# Side-chain swaps in a minibinder against a Chloroflexota NUDIX protein

The target is a NUDIX domain-containing protein from Chloroflexota.

Target sequence: MIKKPTDVASREYPQRPIVGVGAVIIQGDYVLLVQRGNEPGRGRWGIPGGAIELGETLRQAIRREVREECGLEIEVGPVIETVDVIVPDEVGRIRFHYVVVDLLAEPVGGQLTPGSDILAARWVRADELDQLGLSERVLRVLRKAFEKKGEEERR

Starting binder sequence: SEEIAQLRSWYAEYAAMLKDKEAELAPLMKRYASLAGQLKKAEAKGGKSLPEQKRLRMQMDAVDEHMTVIEMPIKEVRKQMALIKKRIAELQA

Predicted complex (target, then binder):
Amino acid sequence: MIKKPTDVASREYPQRPIVGVGAVIIQGDYVLLVQRGNEPGRGRWGIPGGAIELGETLRQAIRREVREECGLEIEVGPVIETVDVIVPDEVGRIRFHYVVVDLLAEPVGGQLTPGSDILAARWVRADELDQLGLSERVLRVLRKAFEKKGEEERR
Amino acid sequence: SEEIAQLRSWYAEYAAMLKDKEAELAPLMKRYASLAGQLKKAEAKGGKSLPEQKRLRMQMDAVDEHMTVIEMPIKEVRKQMALIKKRIAELQA
Repeated sequence: MIKKPTDVASREYPQRPIVGVGAVIIQGDYVLLVQRGNEPGRGRWGIPGGAIELGETLRQAIRREVREECGLEIEVGPVIETVDVIVPDEVGRIRFHYVVVDLLAEPVGGQLTPGSDILAARWVRADELDQLGLSERVLRVLRKAFEKKGEEERR
Repeated sequence: SEEIAQLRSWYAEYAAMLKDKEAELAPLMKRYASLAGQLKKAEAKGGKSLPEQKRLRMQMDAVDEHMTVIEMPIKEVRKQMALIKKRIAELQA
């Protein structure tokens, strides 16, 4: 669905918080990461995800985002964490306000195919995550996800 | 056609938004890398530098949060630009 530029611009100085979702997709000791950017080799790595659309549940949104970005079907698991991201401008007005919900997931179908807005998508071993320049926040959520996955498998 | 003209206008608006956001993101990425380097040096000093390490991690988290919220609209802008180009190609086929 093609959107008006003003609809996307309203995510800055919003009238209400915006909800984002992220998927920590784990298969064995591997997690799926995507690289975003406009030049090969110059993008930032992160987890798949995006903003929810009006009328979607969190689970519907993350399934849609993973299909669009990665070409995969996923089974969506529990929430790993919810993060408030509030960024004021220089005079104290709220420039950005997001609530980001990161969910555990596992692949159940499809073929890994980077979407048109994704430079690369890779399965990365848990012990190699420090090689990708991931932020401390992202590394923390990935660690929580592997811990939660281990708890679910013991049930 | 009127539809193609509208789509080209929106593409130009999105391109300007993308350029502005990428320009804002670039110095934040440099600041994050600089802070990461400082943290690595502080960690090498061990326990004597724990207050410095804590301060650096707080600064890095703040920069990361700022980069994250700039990147979210960048992702949508790139998606919309790709959709617009595809639609124009379909209309001209």

All structures and binding effects described here are computed predictions, and none has been measured.

## The target's strands and the binder's first helix

Step 1 makes the swap T68Y in the binder's second helix, where T68 only grazes target R137. This variant is predicted to bind more tightly than the starting design, so it becomes the reference, the best design so far and the basis for the next swap. Y68 lies against Y98 and V100 on a target strand. The large ring probably covers a hydrophobic surface that threonine is too short to reach.

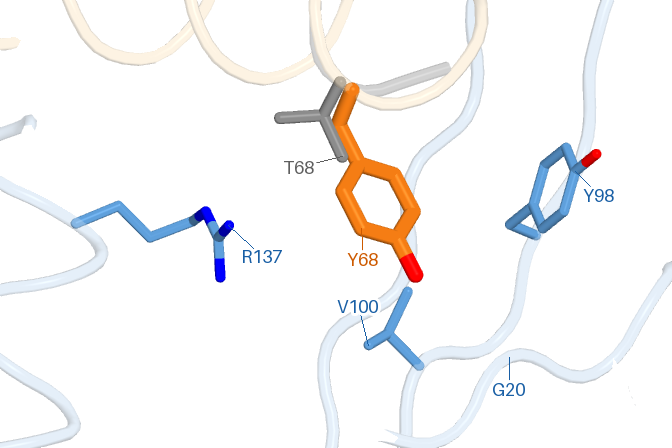
T68Y with target G20, Y98, V100 and R137; close-ups show the old side chain in gray, the new one in orange and target residues in blue. In every panel, a dashed line is a polar contact in that particular model; the text goes by what most predictions agree on, which may be fewer bonds.

Step 2 tests R31K in the first helix, where R31 has no lasting contact with the target. Predicted affinity is maintained, and the reference stands. K31 makes no lasting contact either, as might be expected when one long, positive side chain replaces another away from the interface.

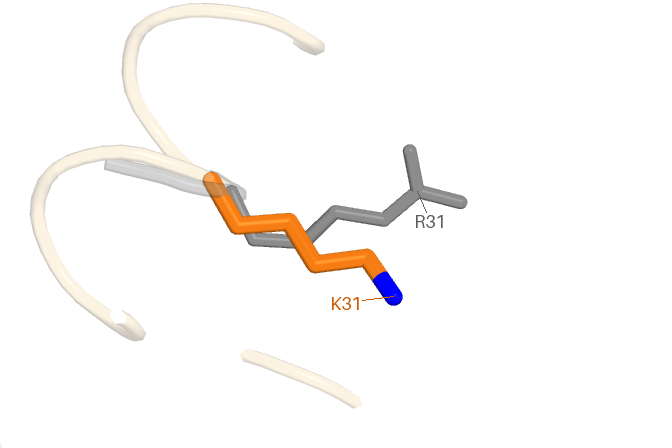
R31K, with no target residue near enough to draw.

## Around the target's N-terminus

Step 3 is Y14F. Binder Y14 hydrogen-bonds to the backbone of target K3 and K4 and rests on P5 and V8. The change is probably neutral for predicted binding and is not kept. F14 gives up the hydrogen bonds but packs against target K4, P5 and V8, while binder Q80 loses its bond to the target M1 backbone. The ring appears to matter more than its hydroxyl.

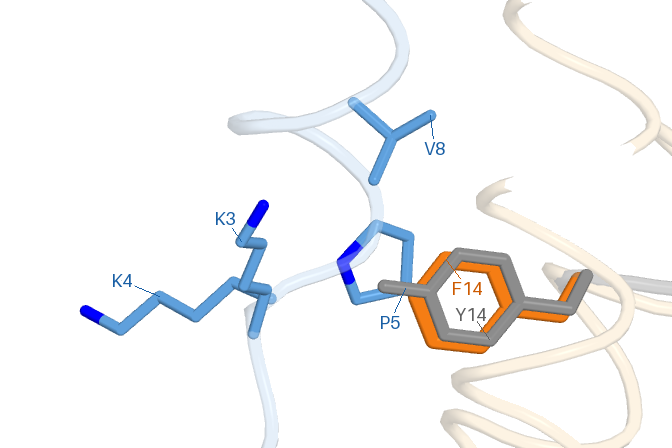
Y14F with target K3, K4, P5 and V8.

Step 4 combines Y14I+E24Q+I70F. Besides the Y14 contacts just described, binder E24 forms a salt bridge with target R95, and I70 touches target F96. The combination greatly weakens predicted affinity and is discarded. I14 reaches only P5, Q24 holds R95 by a hydrogen bond alone, and F70 still meets F96. Binder E76 also loses packing against target K3, V8 and R11. Removing the ring at 14 could loosen this region, but the lost charge at 24 or the added bulk at 70 could equally contribute.

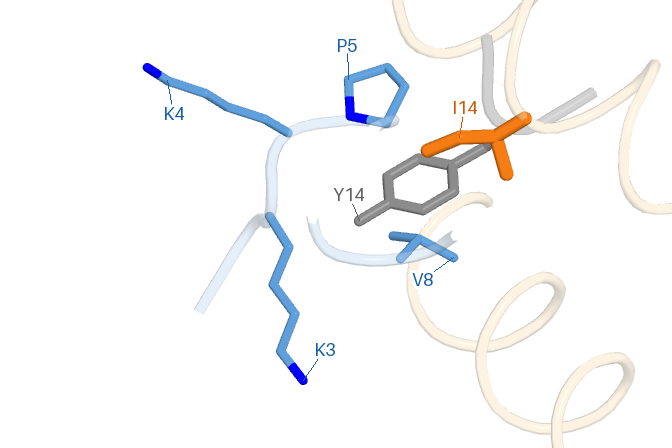
The Y14I swap with target K3, K4, P5 and V8.

## Target loops and R44

Step 5 introduces R78S in the second helix. Binder R78 lies against target G37 and D117, forming a salt bridge with the latter. The variant is expected to bind about as tightly as the reference, which stays in place. S78 only brushes target N38 and D117. The salt bridge seems to be worth little, perhaps because water competes for both charges.

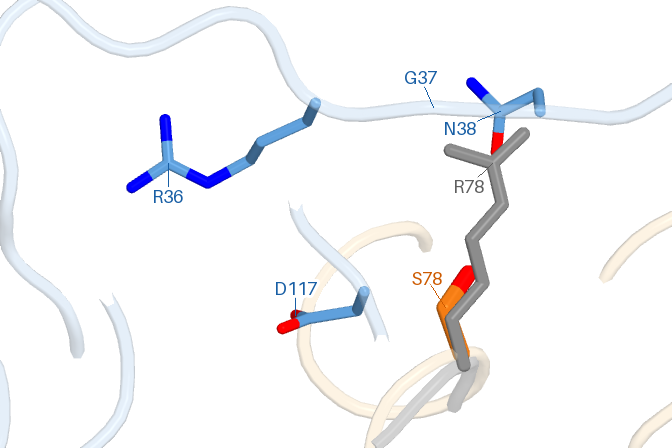
R78S with target R36, G37, N38 and D117.

Step 6, W10D, replaces a first-helix tryptophan that covers target I2, K4 and P5. Computed affinity holds steady, and the swap is not adopted. D10 still touches P5 and forms a salt bridge with K4, although neither it nor binder L7 now packs against I2. The new charge pair may offset the lost hydrophobic contact.

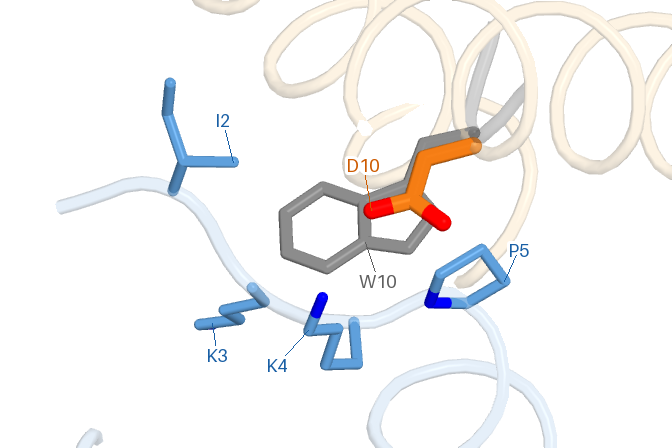
W10D with target I2, K3, K4 and P5.

Step 7 is M67A, at a second-helix residue that leans on target R44. Modelled binding is probably unchanged, so the reference remains. A67 still touches R44, suggesting that methionine's length is unnecessary. Elsewhere, binder D61 and D64 lose salt bridges to target R140 and R137, while binder E22 and M29 gain contacts with target N38 and G43. These shifts may roughly balance.

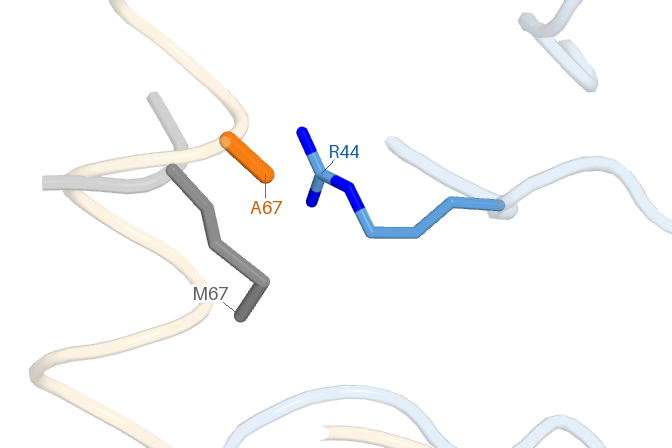
M67A with target R44.

## The strand surface around V85

Step 8 makes A44E+E65Y+V69S. Binder A44, in the first helix, has no stable target contact. In the second helix, E65 touches target V85, and V69 sits against target V85, V87, F96 and Y98. Together the swaps improve predicted affinity, and all are carried into the new reference.

Binder E44 remains out of contact, Y65 spreads across target V83, V85 and R137, and the smaller S69 retains F96 and Y98. Replacing a carboxylate with a ring beside valines is a plausible source of the gain, but no variant separates the swaps.

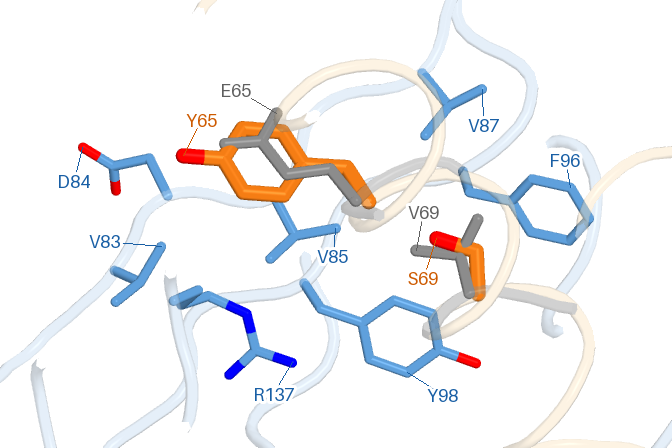
V69S and E65Y with target V83, D84, V85, V87, F96, Y98 and R137.

## Near target D117

Step 9 tries R78I. In the present reference, binder R78 touches target G37 and D117 and hydrogen-bonds to N38. The variant is expected to bind about as tightly, and it is set aside. I78 keeps only the contact with D117. As with serine, losing the charge and polar contacts appears to cost little.

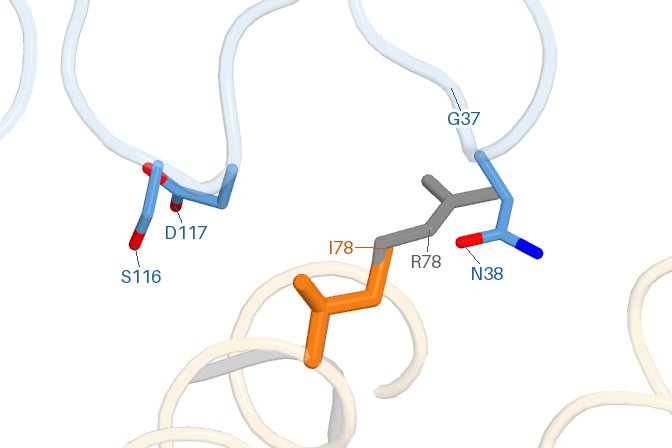
R78I with target G37, N38, S116 and D117.

Step 10 replaces the same arginine through R78K. Predicted affinity again stays level, leaving the reference as it is. K78 hydrogen-bonds to target N38 and the G37 backbone and touches D117. Since small polar, hydrophobic and positive residues all fare alike, this position probably contributes little.

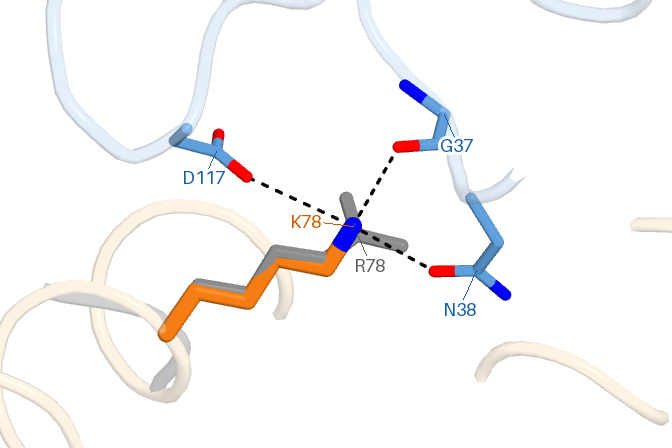
R78K with target G37, N38 and D117.

Step 11 reverses a charge with K79E. Binder K79 forms a salt bridge with target E68 but also lies near the positive target R64. The model rates this a probably neutral change, and it is not kept. E79 sits near the negative target residues E65, E68 and D117, and binder E76 loses packing against target K3 and R11. These contacts look unfavorable and do not explain the result.

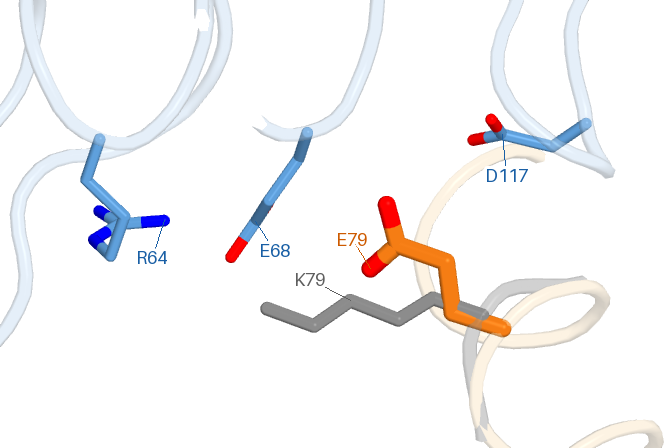
K79E with target R64, E68 and D117.

## Beside target P5

Step 12 applies Y14F to the current reference, where binder Y14 still bonds to the backbone of target K3 and K4 and packs against P5 and V8. The swap leaves predicted affinity as it is and is not carried forward. F14 again rests on target K4, P5 and V8, supporting the inference that the hydroxyl is dispensable.

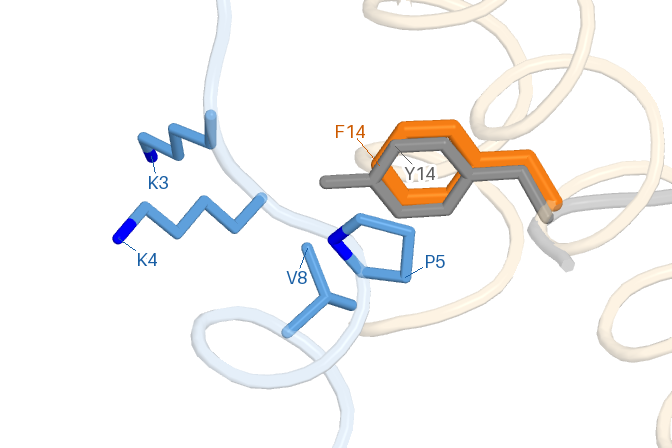
Y14F with target K3, K4, P5 and V8.

## The patch at target Y98 and V100

Step 13 combines E22V+Y68K+M72F. Binder E22, in the first helix, grazes target N38. Y68 covers target V85, Y98 and V100, and nearby M72 touches target G50, A51 and Y98. The variant is predicted to bind far less tightly than the reference and is dropped. V22 meets target P40, and F72 contacts target G20, G50, Y98 and V100. K68 keeps only V100 and brings a positive charge near target R137. That looks costly, although this step alone cannot assign the loss.

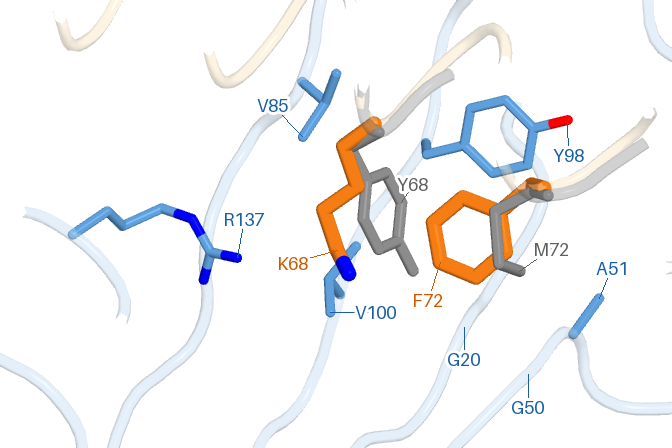
M72F and Y68K with target G20, G50, A51, V85, Y98, V100 and R137.

Step 14 tests Y68K by itself, removing the ring that spans target V85, Y98 and V100. Predicted affinity falls sharply, and the reference keeps Y68. Once more K68 packs only against V100 and sits near R137, so lost hydrophobic packing and charge repulsion are both likely causes. This swap is enough to produce a large loss like that of step 13, though it does not show that the other swaps there are harmless.

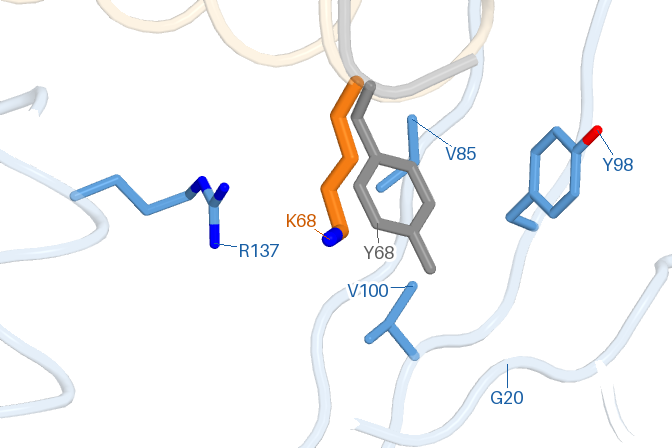
Y68K with target G20, V85, Y98, V100 and R137.

## The target helix at V8 and R11

Step 15 is P73L. Binder P73, within the second helix, makes only glancing contact with target V8 and Y98. The variant is predicted to be a better binder, and it becomes the reference. L73 packs against target V8 and R11, although binder M17 loses its own contact with V8. Leucine likely fills this space better, and it may also steady the helix by supplying the backbone NH that proline lacks.

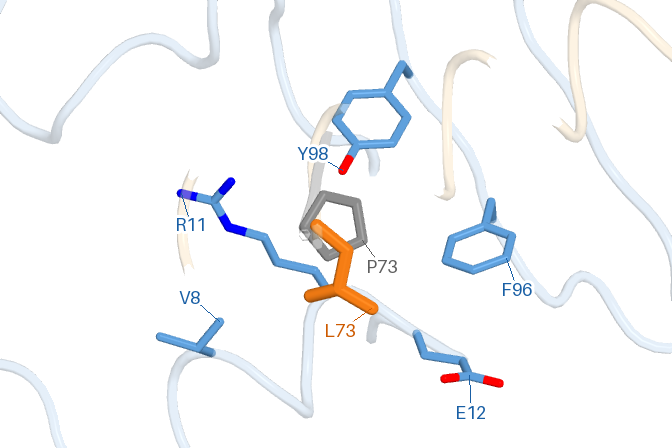
P73L with target V8, R11, E12, F96 and Y98.

Step 16 shortens a side chain with E76D. Binder E76 forms salt bridges with target K3 and R11, packs against V8 and R11, and lies near the negative target E53. The swap leaves modelled affinity about the same and is not retained. D76 keeps only the R11 salt bridge, while binder K79 gains one with target E53 and binder W10 reaches target K3. These gains may compensate for the shorter reach.

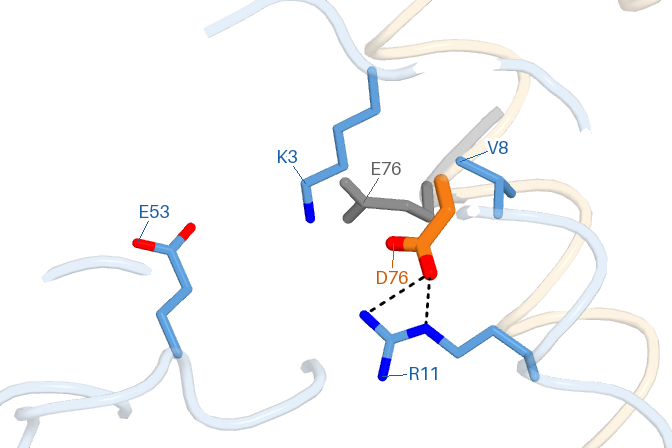
E76D with target K3, V8, R11 and E53.

## The resulting interface

The best design is the reference from step 15, carrying A44E+E65Y+T68Y+V69S+P73L. It is predicted to bind far better than the starting design, and its interface is modelled with confidence.

Final binder sequence: SEEIAQLRSWYAEYAAMLKDKEAELAPLMKRYASLAGQLKKAEEKGGKSLPEQKRLRMQMDAVDYHMYSIEMLIKEVRKQMALIKKRIAELQA

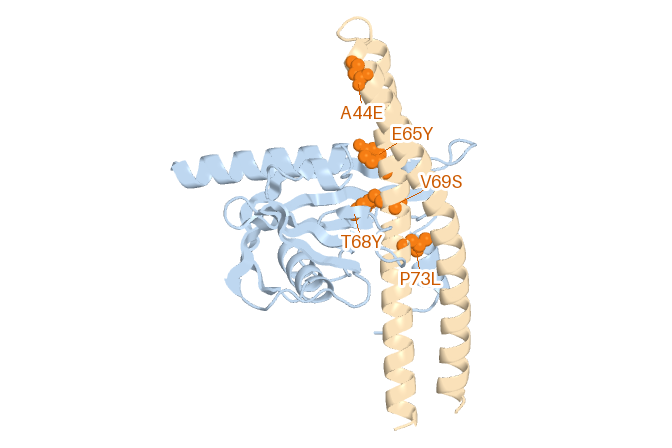
The whole final complex, with the target in pale blue, the binder in pale orange and side chains that differ from the start as orange spheres.

The predictions favor a second helix that covers the target's hydrophobic strand surface. The clearest preference is at binder position 68, where tyrosine spans target V85, Y98 and V100 and outperforms both threonine and lysine. At binder 73, leucine against target V8 and R11 is favored over proline. Tyrosine at binder 65, beside target V83 and V85, and serine at 69 are supported only as part of a combined change.

At binder 14, either tyrosine or phenylalanine suits target P5 and V8, and at 76 either acidic residue pairs with target R11. Binder positions 10, 31, 67, 78 and 79 tolerate the swaps tried, and the salt bridges removed at 78 and 79 carry little predicted weight. Above all, the predictions argue against trading the ring at binder 68 for a positive side chain near target R137. They also disfavor Y14I+E24Q+I70F, although the responsible swap remains unknown.